User: How does this minibinder sit on its target, an exonuclease domain-containing protein from Actinomycetes?

Target: MLQPGAAVILDTETSDLFGAVIELAVIDAATGRKRLDTLVNPGPDHPIQDGAHAVHGITDADLADAPTWAQVLPRLKRATKGRTILAYNADYDATVIRADTARVGLAAGHLADDEQWGCVMLRRSDWSRSPRWQRLGGGHRALDDTRAARQVLLEMTAPAGSRLAIRR

Starting design: NAYLRELQRLYRELTAEASPEEKRQTLRFFMDIFREIAVARRRRGGASPRDLDAAELKEEIREVLREYPFDPGYSPLARPLRRLLDR

The predicted pose of the binder on its target:
């Protein structure tokens, strides 16, 4: 549903495969307005690994003055409360968010409720009648990927005439 | 969580001697495997991959490696990963 405030699109970058969250972006699904866009300092036990750095370009030095996960979590909860949380691969983002929340000893609240989450990748597969998932084709950073995922969502929910015009 | 630790273990083992670019490509490969598992489980009734234990995860990875074509650049990664799964 593309009404302002009804859903958000979320993306994370992590320090490693299923590592700690080091970047988090949230936009309104209907409008594209930023609700949250922040780096996260995961602490000294979670240095950014070479493979992850090769993906997103974020360094440990970039995170030195960033808020911790415990400081970011209330902002994330406020940005998502009462809203459908969409992510391109929601199982990944939900998993790392829940793991970090548990690691800092806090309650995930509605973020732990699978029914609050929607996966744009799986919905795209169903919409296109493809048995396979499709690559997002976004950038290297969380905000860019939320915008790319929003374009996919807009295509799937557009009226047929508008959808044809967009595809041109 | 047992499946997260197993995925990380497999990734780190496969990339122990890898360059940063090889690690990036291997990370992308593991993310694609995770996406394939998610699609396959949705087709079977919608269960989340996060409910898997380590043995179940390894079997899902074996099935993905057997059933689904990947980008040709992943060919050098598939055989070493199959060997790790058997240990």
């Amino acid at each position: 549903m593309l009404q302002p405030g009804a859903a958000v699109i979320l993306d994370t970058e992590t320090s490693d495969l299923f590592g700690a969250v080091i970047e988090l972006a949230v936009i309104d699904a209907a409008t594209g307005r930023k609700r949250l866009d922040t780096l996260v300092n995961p602490g000294p036990d979670h240095p950014i690994q070479d493979g992850a750095h090769a993906v997103h370009g974020i360094t440990d030095a970039d995170l030195a003055d960033a808020p911790t996960w415990a400081q970011v979590l209330p902002r994330l909860k406020r940005a998502t409360k009462g809203r459908t949380i969409l992510a391109y691969n929601a199982d990944y983002d939900a998993t790392v968010i829940r793991a970090d929340t548990a690691r800092v000893g806090l309650a995930a609240g509605h973020l732990a409720d699978d029914e609050q989450w929607g996966c744009v990748m799986l919905r795209r597969s169903d919409w296109s009648r493809s048995p396979r998932w499709q690559r997002l084709g976004g950038g290297h950073r969380a905000l860019d990927d939320t915008r790319a995922a929003r374009q996919v969502l807009l295509e799937m929910t557009a009226p047929a005439g508008s959808r044809l015009a967009i595809r041109r | 969580n047992a499946y997260l630790r197993e995925l990380q273990r497999l990734y780190r083992e496969l990339t122990a001697e890898a360059s940063p670019e090889e690690k990036r490509q291997t990370l992308r490969f593991f993310m694609d495997i995770f996406r394939e598992i998610a699609v396959a489980r949705r087709r079977r009734g919608g269960a989340s991959p996060r409910d898997l234990d380590a043995a179940e995860l390894k079997e899902e990875i074996r099935e993905v490696l057997r059933e689904y074509p990947f980008d040709p650049g992943y060919s050098p990664l598939a055989r070493p990963l199959r060997r790790l799964l058997d240990r």

Model: Binder helix 1 covers the target loop carrying Leu17 and Phe18. Helix 2 runs from target Asp50 past Tyr92 to Met121, Leu122 and Trp133, while binder loops reach target Asp91 and Arg132. All structures and outcomes here are predictions, with no measured affinities behind them.

User: With that as the reference, what does Phe30Tyr do?

Model: It is predicted to weaken binding. Either helix 2 ring touches target Leu17, though binder Leu27 loses target Ala52. The hydroxyl may suit this greasy spot poorly.

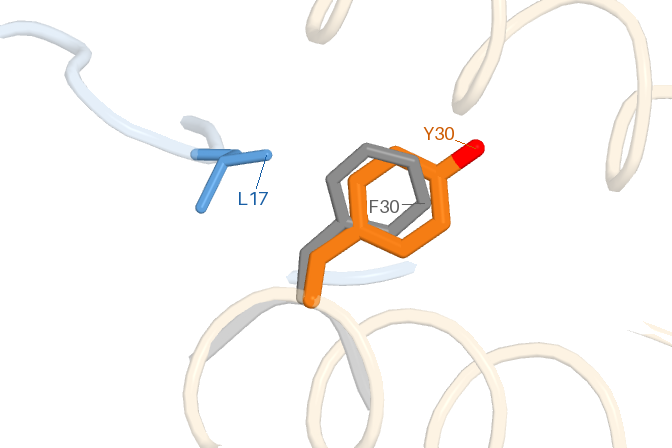
Phe30Tyr beside target Leu17, with the old side chain gray, the new orange and target residues blue. Here and below, any dashes link polar atoms that lie close in one sampled model; the description keeps to bonds found in a majority of the models.

User: And Phe34Gln with Arg42His?

Model: This mutant is predicted to bind more tightly and becomes the reference. On helix 2, Gln34 trades packing against target Phe18, Asp91 and Tyr92 for a hydrogen bond to Asn89. Binder His42 stays against target Leu122 and replaces a salt bridge to Asp126 with a hydrogen bond. Compact polar groups may fit better, but neither replacement is isolated.

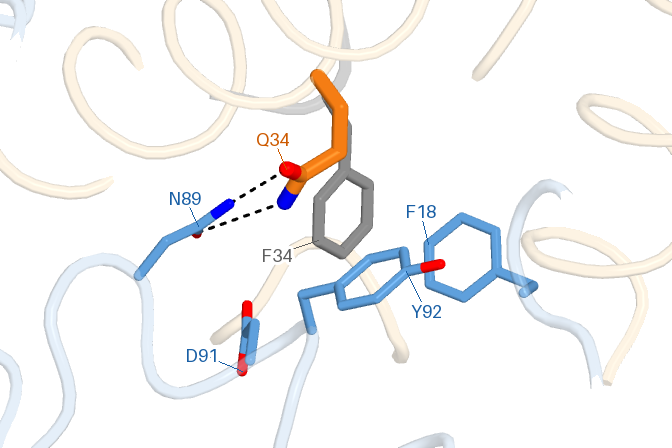
Phe34Gln among target Phe18, Asn89, Asp91 and Tyr92.

User: What about Gln8Tyr, Tyr11Trp, Arg43Lys and Tyr68Met?

Model: Together they underperform badly in silico. Lys43 gains a salt bridge to target Asp126, but Met68 leaves target Arg132. Helix 1 loses its hydrogen bonds to the backbone of target Leu17 and Phe18 and its salt bridge to Asp16, plausibly the greater cost.

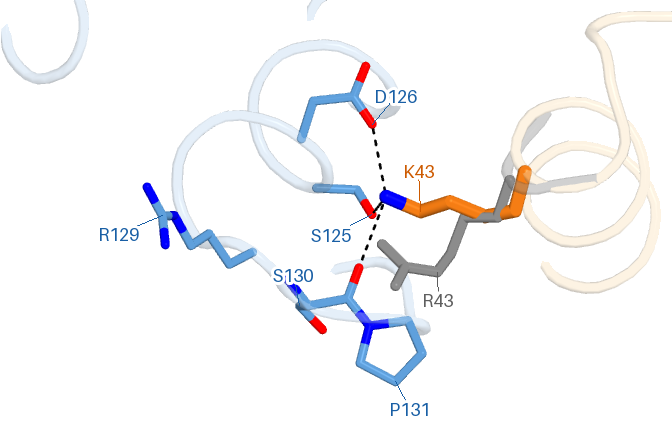
Arg43Lys near target Ser125, Asp126, Ser130 and Pro131.

User: Arg24Phe, Asp32Met, Arg43Ala and Pro49Arg?

Model: The mutant is predicted to bind more weakly. Phe24 adds target Val55 and Arg49 pairs with target Asp91. That apparently cannot offset losses including Asp32's salt bridge to target Arg135 and Arg43's contact with target Pro131.

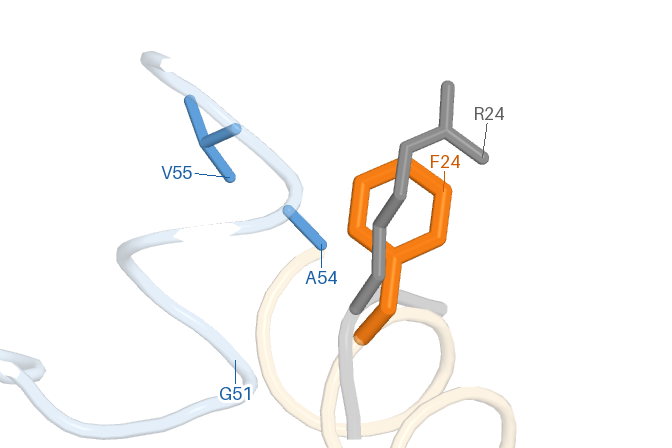
Arg24Phe beside target Gly51, Ala54 and Val55.

User: How do Glu36Leu and Ala38Leu fare?

Model: Predicted binding is about the same. On helix 2, Leu36 gives up polar bonds to target Arg132 and Trp133, while Leu38 settles against target Asp91 and Met121, perhaps compensating.

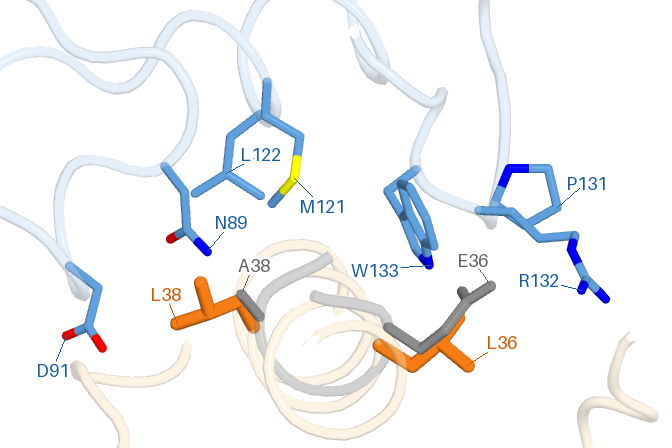
Glu36Leu and Ala38Leu with target Asp91, Met121, Arg132 and Trp133.

User: Lys23Arg, Phe30Leu, Arg35Trp and Pro69Asp?

Model: They are predicted to weaken binding greatly. Binder positions 23, 30 and 69 keep their partners, and Trp35 adds target Tyr88 and Asn89 to Met121 and Trp133. The contacts do not explain the drop.

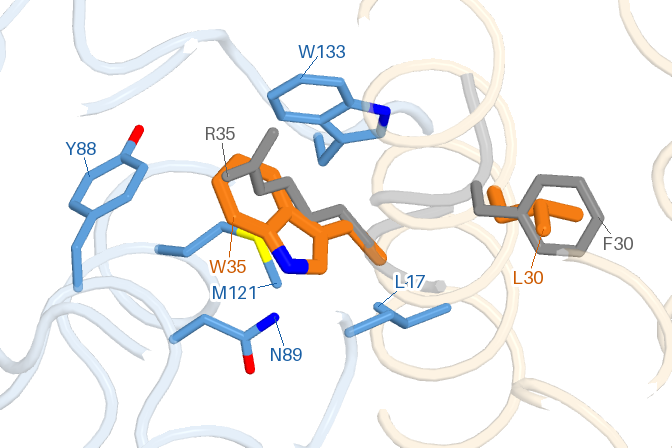
Arg35Trp and Phe30Leu with target Leu17, Tyr88, Asn89, Met121 and Trp133.

User: What does Arg50Leu do?

Model: It makes little difference in silico. This loop position loses salt bridges to target Asp91 and Asp114 but escapes the like charge of Arg98, possibly an even trade.

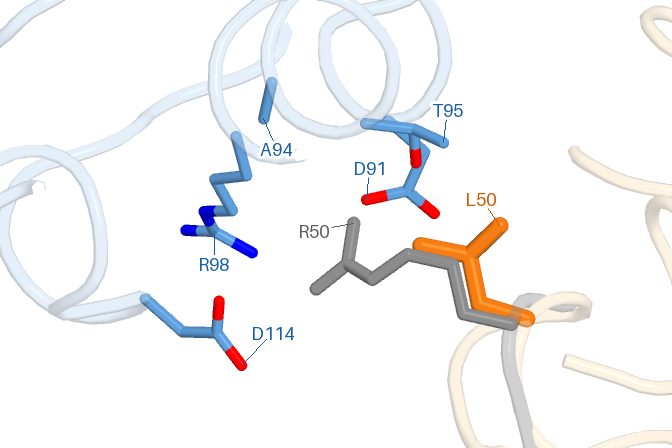
Arg50Leu near target Asp91, Arg98 and Asp114.

User: And Val39Phe?

Model: It is predicted to strengthen binding and joins the reference. The helix 2 ring keeps valine's contacts with target Leu122, Arg132 and Trp133 and reaches Ser125 and Pro131. In this design, fuller packing seems to outweigh binder Glu36's lost salt bridge to target Arg132.

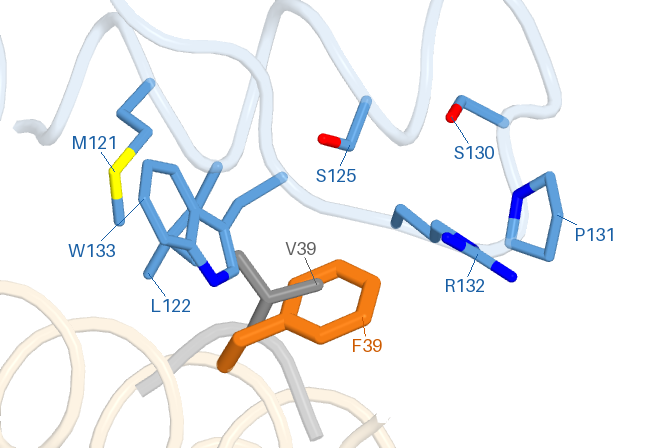
Val39Phe among target Leu122, Ser125, Pro131, Arg132 and Trp133.

User: Leu4Val with Arg35Trp?

Model: The pair underperforms in silico. The shorter Val4 on helix 1 loses target Thr95, and Trp35 again reaches target Tyr88 and Asn89. Binder Tyr3 also lets go of target Asp91, so the bulky ring may disturb its surroundings.

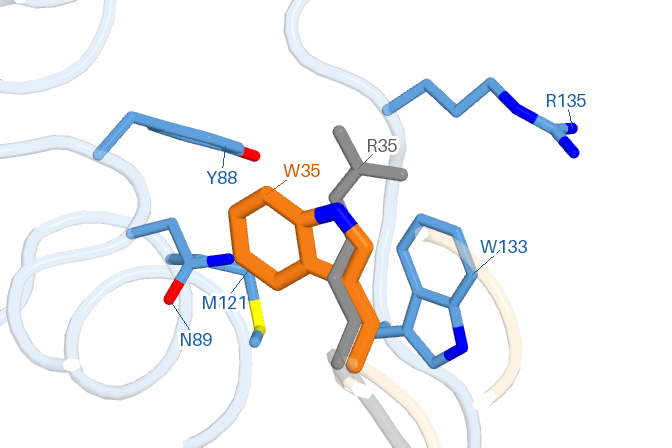
Arg35Trp among target Tyr88, Asn89, Met121, Trp133 and Arg135.

User: What about Ala47Pro?

Model: Predicted binding hardly moves. Neither residue at this loop position makes lasting contact with the target.

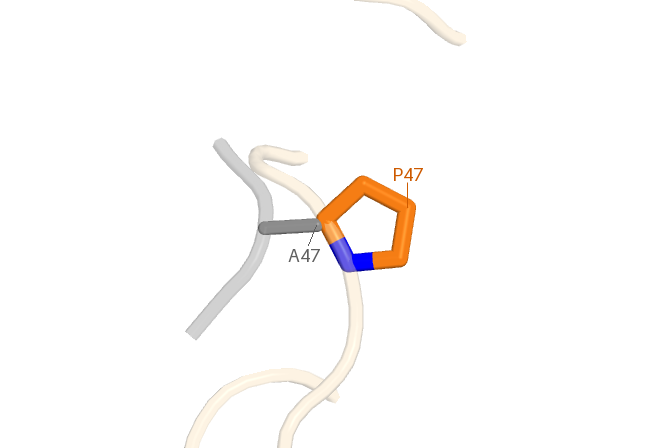
Ala47Pro, with no target residue near enough to draw.

User: Arg35Tyr with Glu36Leu?

Model: This mutant is predicted to bind far more weakly. Tyr35 retains target Met121 and Trp133, but Leu36 cannot form glutamate's hydrogen bond to target Trp133. Either could matter, though every mutant with a ring at binder position 35 so far underperforms.

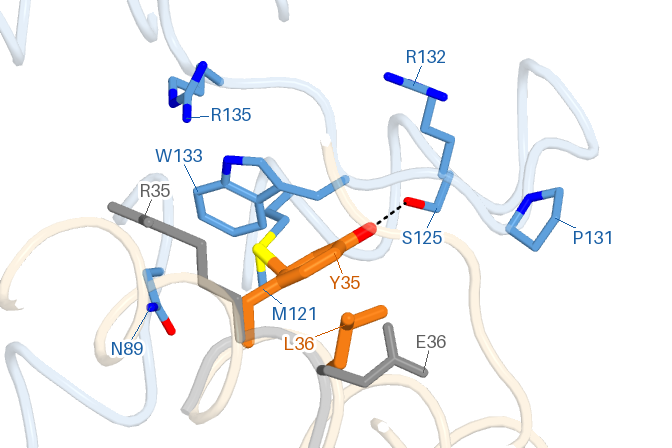
Arg35Tyr and Glu36Leu near target Met121, Arg132, Trp133 and Arg135.

User: How about Leu27Tyr and Ala38Val?

Model: They come out level in silico and are not kept. On helix 2, Tyr27 extends from target Leu17 and Ala52 to Asp16, Gly51 and Val55, while Val38 rests on target Asp91 and Leu122. More contact does not guarantee a gain.

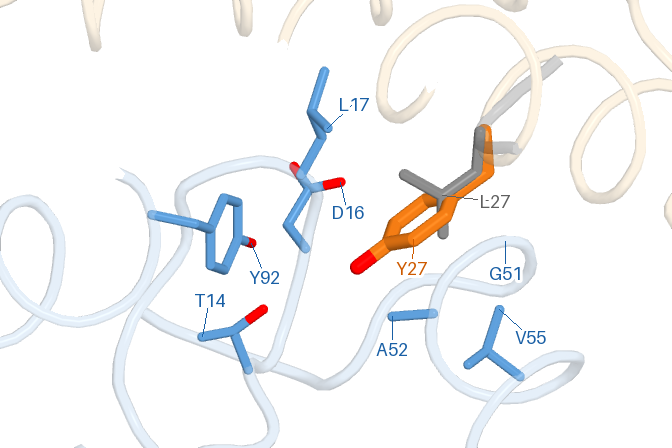
Leu27Tyr among target Asp16, Leu17, Gly51, Ala52 and Val55.

User: Phe30Met and Met31Val?

Model: Predicted binding holds steady. Met30 still covers target Leu17, while Val31 only grazes methionine's former partners, target Leu17 and Tyr92. This patch seems to tolerate some nonpolar alternatives.

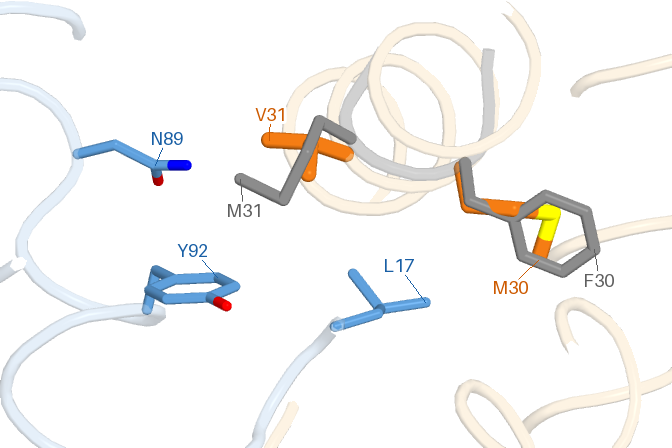
Met31Val and Phe30Met beside target Leu17, Asn89 and Tyr92.

User: Tyr11Met, Leu27Asn, Asp32Trp and His42Ile?

Model: The mutant underperforms severely in silico, and its placement is too uncertain to read contacts from. In the reference, these positions cover target Leu17 and form polar bonds to Arg135 and Asp126, so several anchors may fail together.

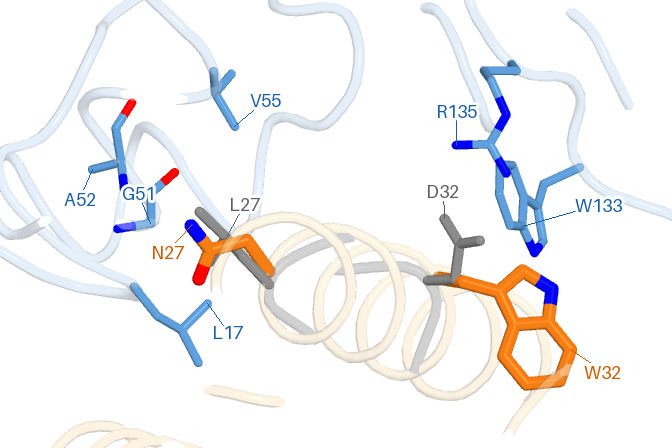
Asp32Trp and Leu27Asn laid onto the reference's pose, near target Leu17, Ala52, Trp133 and Arg135.

User: Leu7Met, Leu27Tyr, Ala38Val and Arg43Gln?

Model: This set outperforms in silico and becomes the reference. Tyr27 and Val38 repeat their broader packing, Met7 keeps leucine's contact with target Phe18, and position 43 now brushes target Asp126 instead of Pro131. Since Leu27Tyr with Ala38Val is neutral, Leu7Met or Arg43Gln probably contributes, perhaps only in combination.

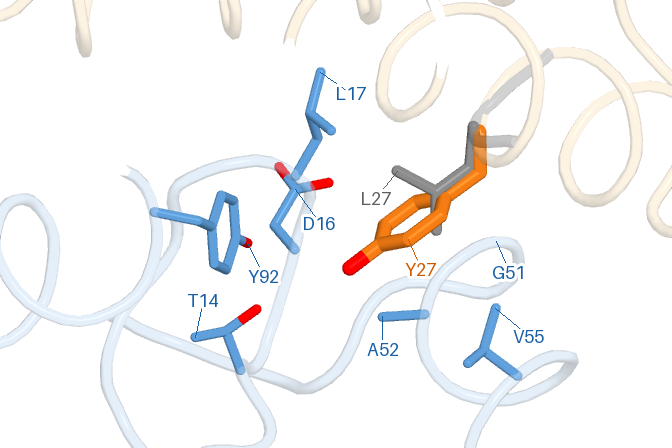
Leu27Tyr with target Asp16, Leu17, Gly51, Ala52 and Val55.

User: What does Leu4Val do alone?

Model: It leaves predicted binding about unchanged. Val4 keeps target Phe18 and loses Thr95. That points to Arg35Trp as the liability in their earlier pairing, although the reference differs.

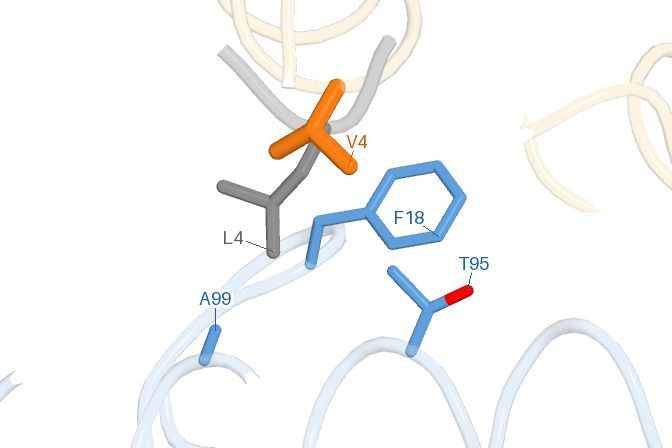
Leu4Val near target Phe18, Thr95 and Ala99.

User: And Leu4Val, Tyr27Leu, Phe39Val and Leu57Ala?

Model: They roughly match the reference in silico and are not kept. Leu27 retreats to target Leu17 and Ala52, Val39 loses target Pro131 and Trp133, and position 57 on helix 3 stays out of contact. Why the lost packing costs so little is unclear, but neither ring appears indispensable.

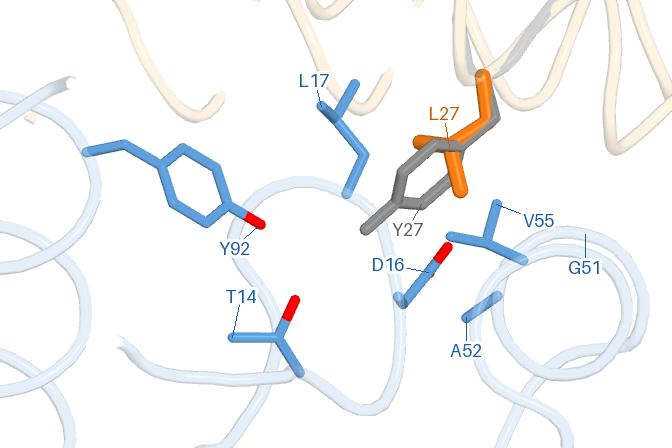
Tyr27Leu among target Asp16, Leu17, Gly51, Ala52 and Val55.

User: Which design is best overall, and what does this target want?

Model: The best carries Leu7Met, Leu27Tyr, Phe34Gln, Ala38Val, Val39Phe, Arg42His and Arg43Gln. It is predicted to bind far more tightly than the start, with a confidently modelled interface.

Final design: NAYLREMQRLYRELTAEASPEEKRQTYRFFMDIQREIVFARHQRGGASPRDLDAAELKEEIREVLREYPFDPGYSPLARPLRRLLDR

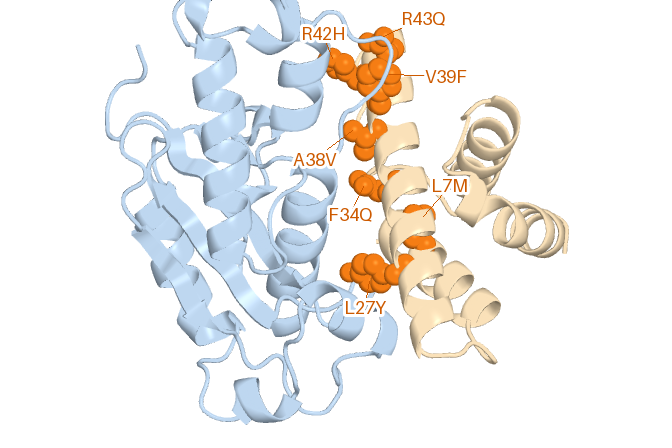
The final complex, target pale blue and binder pale orange, with side chains that differ from the start as orange spheres.

The predictions favor nonpolar cover for target Leu17 and Phe18 from binder positions 4, 7, 11, 27, 30 and 31, and for target Leu122 from positions 38 and 39. Phenylalanine at 39 helps as a single replacement, though its advantage seems to depend on context.

Around these patches they favor matched polar groups: binder Gln8 against the target loop's backbone, Asp32 against target Arg135, Gln34 against target Asn89 and Asp91, and His42 against target Asp126. Support for these comes from combined replacements. Binder loop positions 47 and 50 look more forgiving.

They favor keeping binder Arg35 across target Met121 and Trp133, despite the nearby positive charge. They disfavor aromatic rings at that position, tyrosine at 30, and sets of replacements that sacrifice the polar bonds of Gln8 or Asp32 for bulk.